# Reshaping a nanobody against an AraC family regulator

The starting design is a nanobody (VHH) modelled against a largely helical surface of an AraC family transcriptional regulator from Bacteroidales. Every structure and outcome here comes from computation, not from measurement.

Target sequence: MDNGLTRDRTAEMIGTNRTYLSRVINEKTGMSFVNYLNSYRIEKALEILSDTDDDTPLKAIGPAVGFSSMSTFYKLFQEKVGMTPTKYRQKIIEISKNDNLTKSA

Starting nanobody: QVKLQESGGGLVQPGGSLRLSCASSVPISSFNNMGWYRQAPGKQRELVAGIFRLGSTKYADSVKGRFTISRDDAKNTVFLQMNSLTTEDTAVYYCNAILIEGGDLYAYWGQGTQVTVSS

Predicted structure:
Amino acid sequence: MDNGLTRDRTAEMIGTNRTYLSRVINEKTGMSFVNYLNSYRIEKALEILSDTDDDTPLKAIGPAVGFSSMSTFYKLFQEKVGMTPTKYRQKIIEISKNDNLTKSA
Amino acid sequence: QVKLQESGGGLVQPGGSLRLSCASSVPISSFNNMGWYRQAPGKQRELVAGIFRLGSTKYADSVKGRFTISRDDAKNTVFLQMNSLTTEDTAVYYCNAILIEGGDLYAYWGQGTQVTVSS
Repeated sequence: MDNGLTRDRTAEMIGTNRTYLSRVINEKTGMSFVNYLNSYRIEKALEILSDTDDDTPLKAIGPAVGFSSMSTFYKLFQEKVGMTPTKYRQKIIEISKNDNLTKSA
Repeated sequence: QVKLQESGGGLVQPGGSLRLSCASSVPISSFNNMGWYRQAPGKQRELVAGIFRLGSTKYADSVKGRFTISRDDAKNTVFLQMNSLTTEDTAVYYCNAILIEGGDLYAYWGQGTQVTVSS
């Protein structure tokens, strides 16, 4: 009995799973795999930026969520969120510091 | 006009559970994210849990493993299941929703619901 091919089968399954995953994502969401992955990365950046106790520098957020280019990170963040990461963090801090405001009007 | 209404707060013994609900007057899919904040007497308001459009979640370290945030888009409602409660969880809990539109950020808050954990 020879069980020695597990590494090769795992690599093959990973490749197959990625292609199949791309097809399923497109069918369910209408998005390419790359667009879905980037949307998820931007959502992870929003998680970091929405935590006012997290002081991760803006220049570190893109790499932390998987972007190799800062210009790509800022561009996609603007496109998908509708504002810059800097402005988003500033606004979250502003709304989080109101300790006696109970409701929006 | 966006309105958020919390329910499910109350008095509970340590070790008990509560489930908070936050009903929205508009589709919750329109928000960038929603979440729960809490404020105890004499403390700053803090994020407890957040949930985002693609379903990812974030928790404060103090509640991880005990609290679960979830959403039901068909009912326009976000939930917070709170298990293994301690007196340190006593606070007013606020539902929050973030809308980003026209390059601006709008925050909506519920009225708050009191959670009291006391033996």

Numbering runs sequentially along each chain, without an antibody scheme. The binder's CDR2 faces an acidic stretch: F52 rests on target E43, L46 and E47, L54 lies against target S39, Y40 and E43, and K58 forms a salt bridge with target D51. CDR3 covers a more hydrophobic patch, with I100 and L105 both meeting target Y88. Each variant applies swaps to the best design so far, called the parent.

## CDR2 and the acidic helix

Here S56Y/A107F lowers predicted binding. Binder S56 hydrogen-bonds to target E43 and E47, whereas tyrosine spreads over target Y40, E43, K44 and E47 and keeps only the E47 bond. Binder F107 meets target I95 just as alanine does, and binder N33 loses its bond to target Y88. The added bulk may not repay the lost polar contacts.

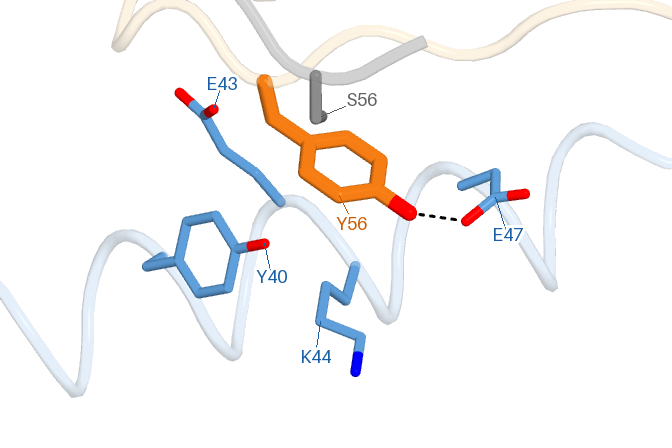
S56Y is shown with the old side chain in gray, the new one in orange, and target Y40, E43, K44 and E47 in blue. Here and below, any dashes link polar atoms that lie close in one sampled model; some don't hold up in repeat predictions, and the text doesn't count them.

With the parent as the baseline, L54H/S56R sharply lowers predicted affinity. Arginine might seem a natural partner for the target's glutamates, but the variant cannot be placed reliably, so no contacts explain the drop.

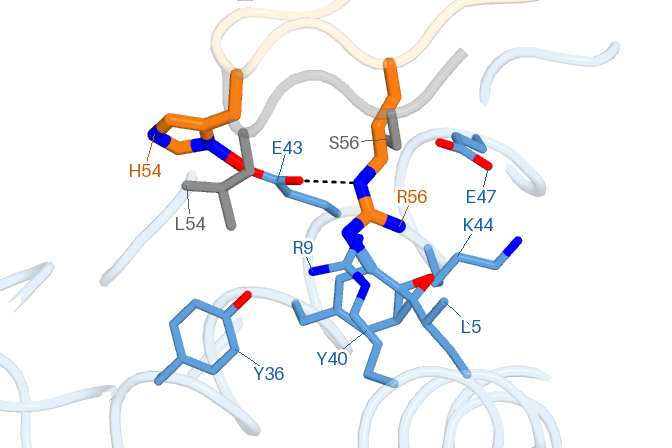
L54H/S56R is shown with target Y36, Y40, E43, K44 and E47.

Where S56G/I100V is made, the binder's predicted affinity climbs. Glycine gives up serine's hydroxyl and bonds to target E43 through its backbone. Valine keeps isoleucine's contacts with target V81, G82 and Y88 and adds M83, while binder L105 gains target I95. Smaller residues may let both loops settle better, though neither swap is tested alone. This variant becomes the parent.

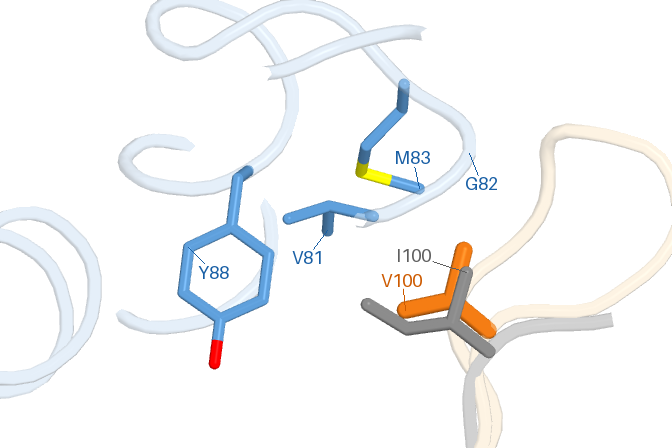
I100V is shown with target V81, G82, M83 and Y88.

Here N32E/L54A weakens modelled binding. Binder L54 lies against target Y36, S39, Y40 and E43, but alanine keeps only the backbone bond to E43. Binder position 32 goes from grazing target V81 to resting on target L46. Lost packing could be responsible, as could extra negative charge near an acidic helix.

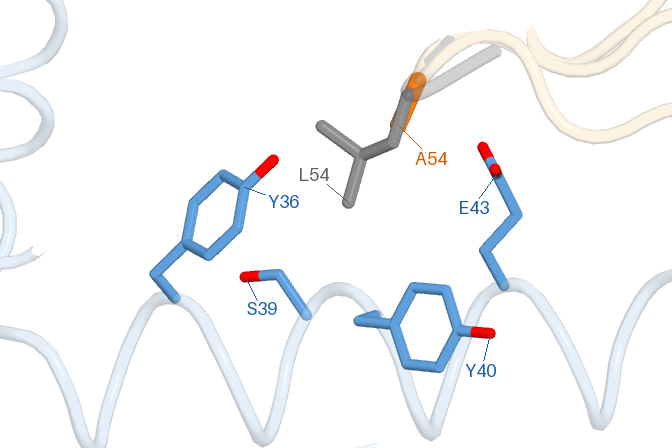
L54A is shown with target Y36, S39, Y40 and E43.

## The packing faces of CDR3 and CDR2

Against the parent, I98R/L105F greatly reduces computed affinity. Binder R98 presses on target I92 and I95, which isoleucine only brushes, and F105 touches the same residues as leucine. However, binder D104 loses its salt bridge to target K87, and binder A107 leaves target I95. The larger side chains may displace CDR3, and arginine's charge is probably ill suited to these hydrophobic neighbours.

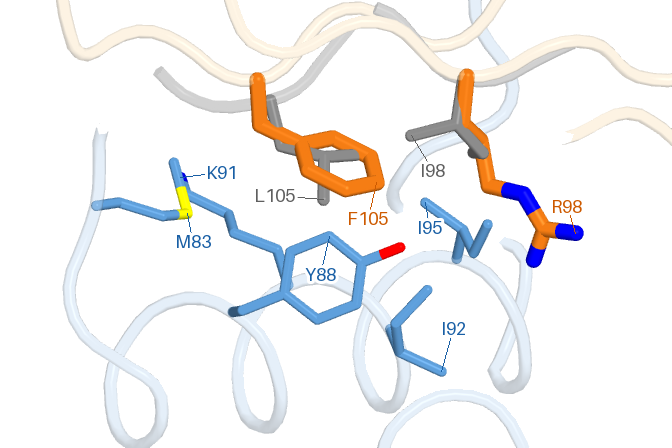
I98R/L105F is shown with target M83, Y88, K91, I92 and I95.

Where K58F is made, predicted affinity slips. The ring still contacts target D51 but cannot form lysine's salt bridge with it, which is the likely cost in this parent.

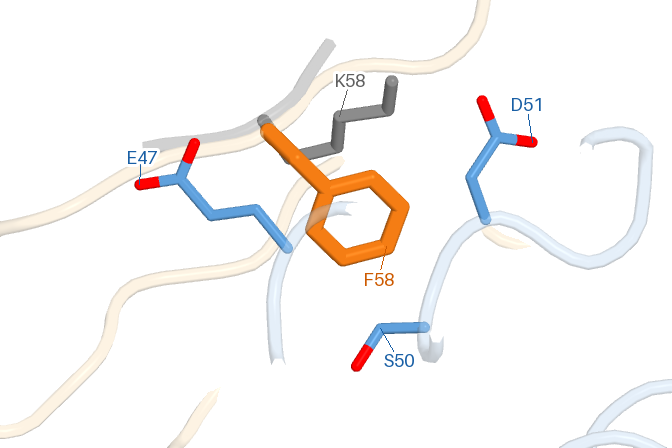
K58F is shown with target E47, S50 and D51.

Here R53K/L54N lowers expected binding. Both positions keep their backbone bonds to target E43, but asparagine gives up leucine's packing against target Y36, S39 and Y40. Binder G56 also loses its bond to target E43. As with alanine at position 54, lost hydrophobic contact is a plausible cause, although a second swap again clouds the reading.

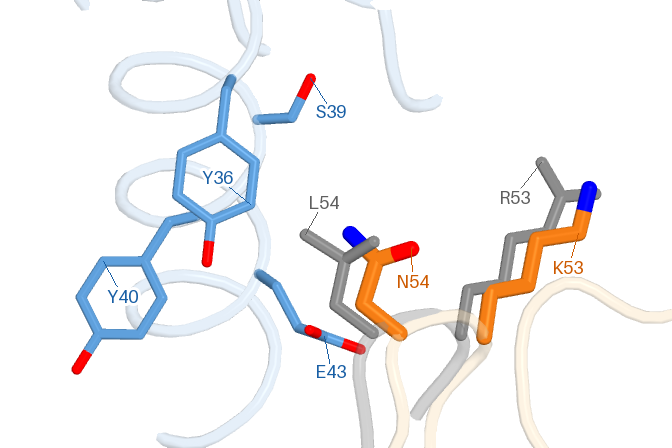
R53K/L54N is shown with target Y36, S39, Y40 and E43.

With the parent as the baseline, T57H/V100F cuts predicted affinity steeply. Binder position 57 only skims target E47 with either residue. Phenylalanine at 100 retains target V81 and Y88 but loses G82 and M83, and binder D104 switches its salt bridge from target K87 to K91. The ring seems too large to sit where valine does.

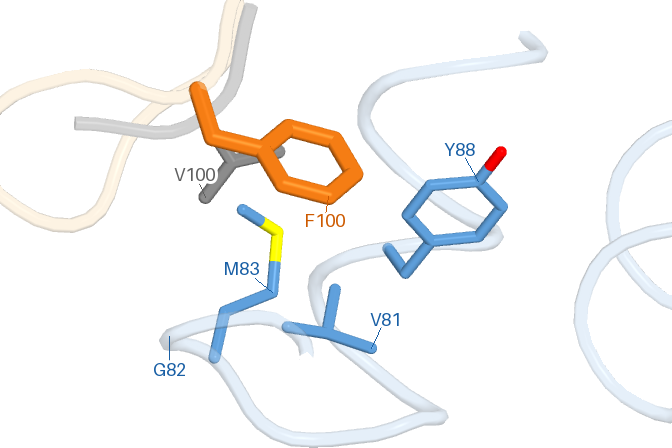
V100F is shown with target V81, G82, M83 and Y88.

Where F52L/L105P is made, modelled affinity plunges. In the parent, binder F52 covers target E43, L46, E47 and S50, while L105 spans target M83, Y88, K91, I92 and I95. The variant has no dependable bound arrangement to compare. Proline might strip away packing and distort CDR3, but that is conjecture.

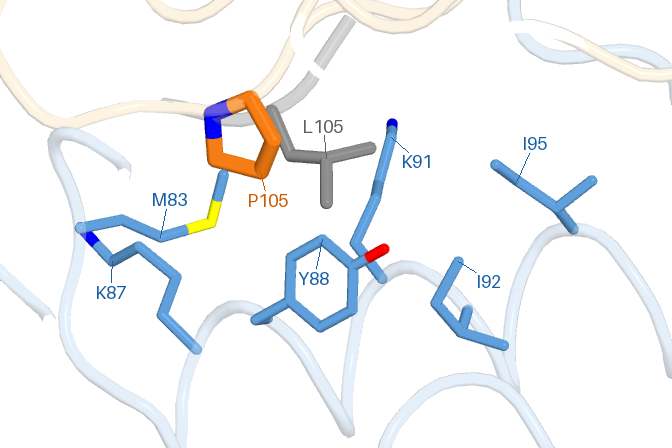
L105P is shown with target M83, K87, Y88, K91, I92 and I95.

Here K58Y/I98E severely weakens predicted binding. The swaps remove the lysine that pairs with target D51 and put an acid where isoleucine lightly touches target Y88, I92 and I95. Either could hurt, but the modelled complex is too uncertain to show how.

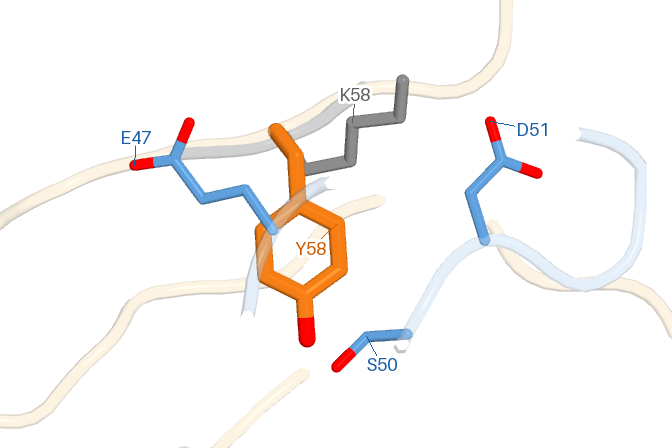
K58Y, with the variant laid onto the parent's pose, is shown with target E47, S50 and D51.

Relative to the parent, G55R/V100S lowers computed affinity by a wide margin. Binder G55 grazes target E43, and arginine there finds no lasting partner. Serine at 100 bonds to the backbone of target V81 but gives up valine's packing, while binder L105 loses target I95. A hydrogen bond appears to be a poor substitute for a nonpolar fit here.

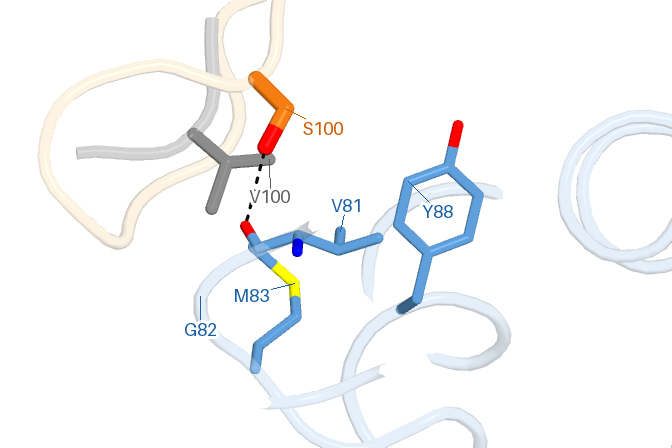
V100S is shown with target V81, G82, M83 and Y88.

## Around target S50 and Y88

Where F52V/K58F is made, predicted affinity rises. Binder V52 keeps target L46 and E47 while releasing E43 and S50, and F58 now lies across target E47, S50 and D51. Binder N33 gains a bond to target S50 and framework Y37 reaches target S96, although the salt bridges to target D51 and K87 disappear.

K58F alone fares worse on this same parent, so F52V makes the difference when F58 is present. Shrinking residue 52 may free room for the ring at 58, which shows why a swap must be judged with its neighbours. Both swaps are carried forward.

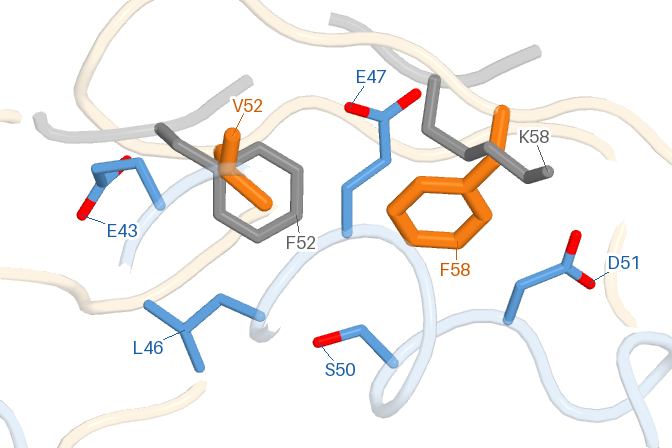
F52V/K58F is shown with target E43, L46, E47, S50 and D51.

Here R53G/F58L reduces modelled binding. In the new parent, binder R53 holds target E43 by a backbone bond and a salt bridge, and glycine keeps neither. Leucine at 58 retains target S50 and D51 but loses E47, and binder N33 no longer bonds to target S50. Lost charge pairing and a smaller packing surface may both contribute.

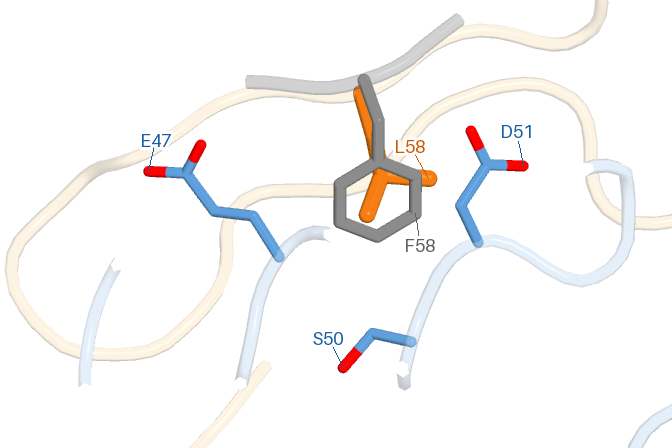
F58L is shown with target E47, S50 and D51.

With the parent as the baseline, V100L sharply lowers predicted affinity. Leucine touches only target V81, where valine also reaches G82, M83 and Y88. The effect extends to CDR2, as binder R53 loses its backbone bond to target E43 and F58 leaves target E47. Valine and the original isoleucine both branch next to the backbone, while leucine branches farther out, so shape seems to matter beyond hydrophobicity.

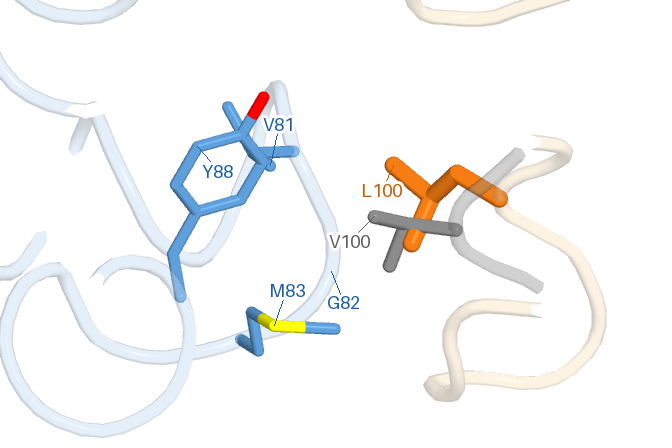
V100L is shown with target V81, G82, M83 and Y88.

Where N33P is made, expected affinity climbs. Asparagine's hydrogen bonds to target S50 and Y88 give way to glancing contacts with target L46, S50 and Y88. Meanwhile, binder N32 gains a bond to target E43 and binder Y37 gains one to target S96, though binder R53 loses its salt bridge. Proline may favor a useful CDR1 shape, but the contacts do not clearly explain the gain. This variant becomes the parent.

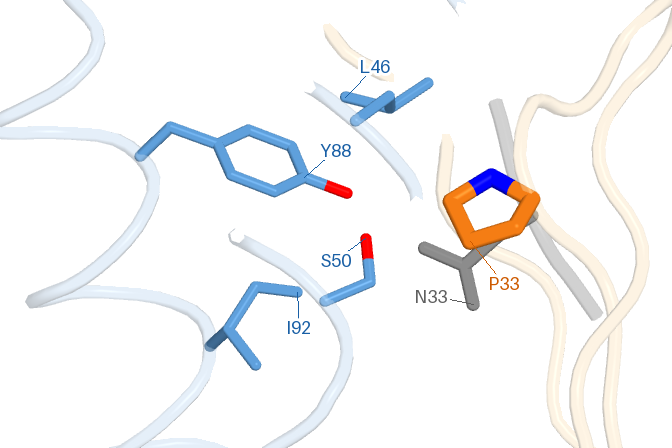
N33P is shown with target L46, S50, Y88 and I92.

Here P33V keeps predicted binding about steady. Valine also just brushes target S50 and Y88, and binder N32 loses its bond to target E43, which suggests that this bond is not decisive. A compact nonpolar residue at 33 may be enough. The parent keeps its proline.

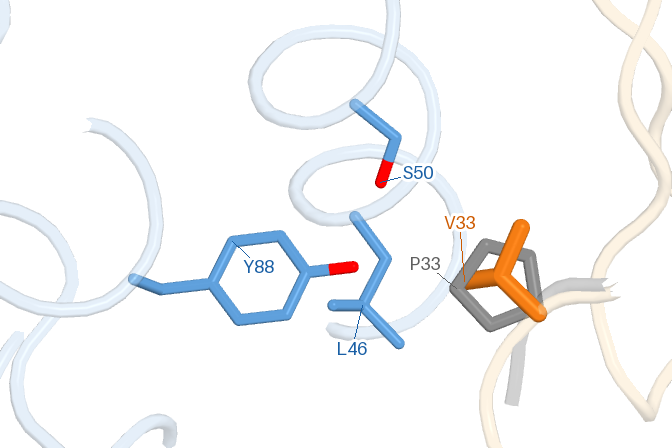
P33V is shown with target L46, S50 and Y88.

## The whole interface

The best design carries N33P/F52V/S56G/K58F/I100V. Its interface is modelled with confidence, and it is predicted to bind far better than the start.

Final nanobody: QVKLQESGGGLVQPGGSLRLSCASSVPISSFNPMGWYRQAPGKQRELVAGIVRLGGTFYADSVKGRFTISRDDAKNTVFLQMNSLTTEDTAVYYCNAILVEGGDLYAYWGQGTQVTVSS

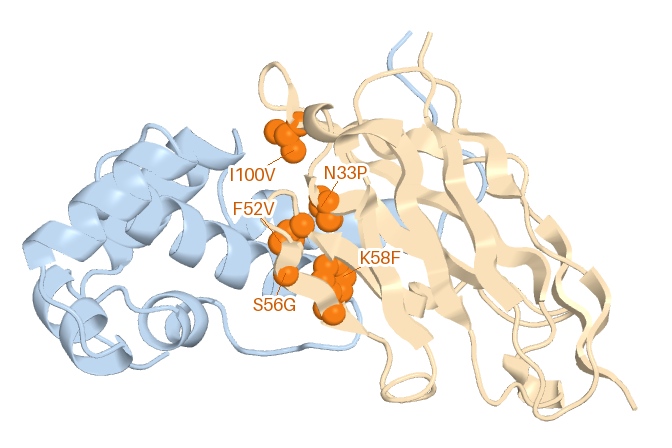
The final complex is shown with the target in pale blue, the binder in pale orange, and side chains that differ from the start as orange spheres.

On the target's hydrophobic patch, the predictions favor a small, branched valine at binder position 100, against target V81, G82, M83 and Y88. Leucine at binder 105 and isoleucine at 98 extend that packing toward target I92, and framework Y37, R45 and W109 add support around target I95 and S96.

Along the acidic stretch, they favor a small binder residue at 52 paired with an aromatic ring at 58. Binder R53 and L54 hold target E43 through their backbones, with glycine retained at 56 and proline or valine suiting position 33.

The clearest swap to avoid is leucine at binder 100, and phenylalanine at 58 is disfavored while F52 remains. Paired swaps argue less directly against an aromatic or polar residue at 100, charge at 98, bulk at 56, and replacing the leucines at 54 and 105. Overall, the predictions favor side chains that fit together closely over added size or the preservation of every salt bridge.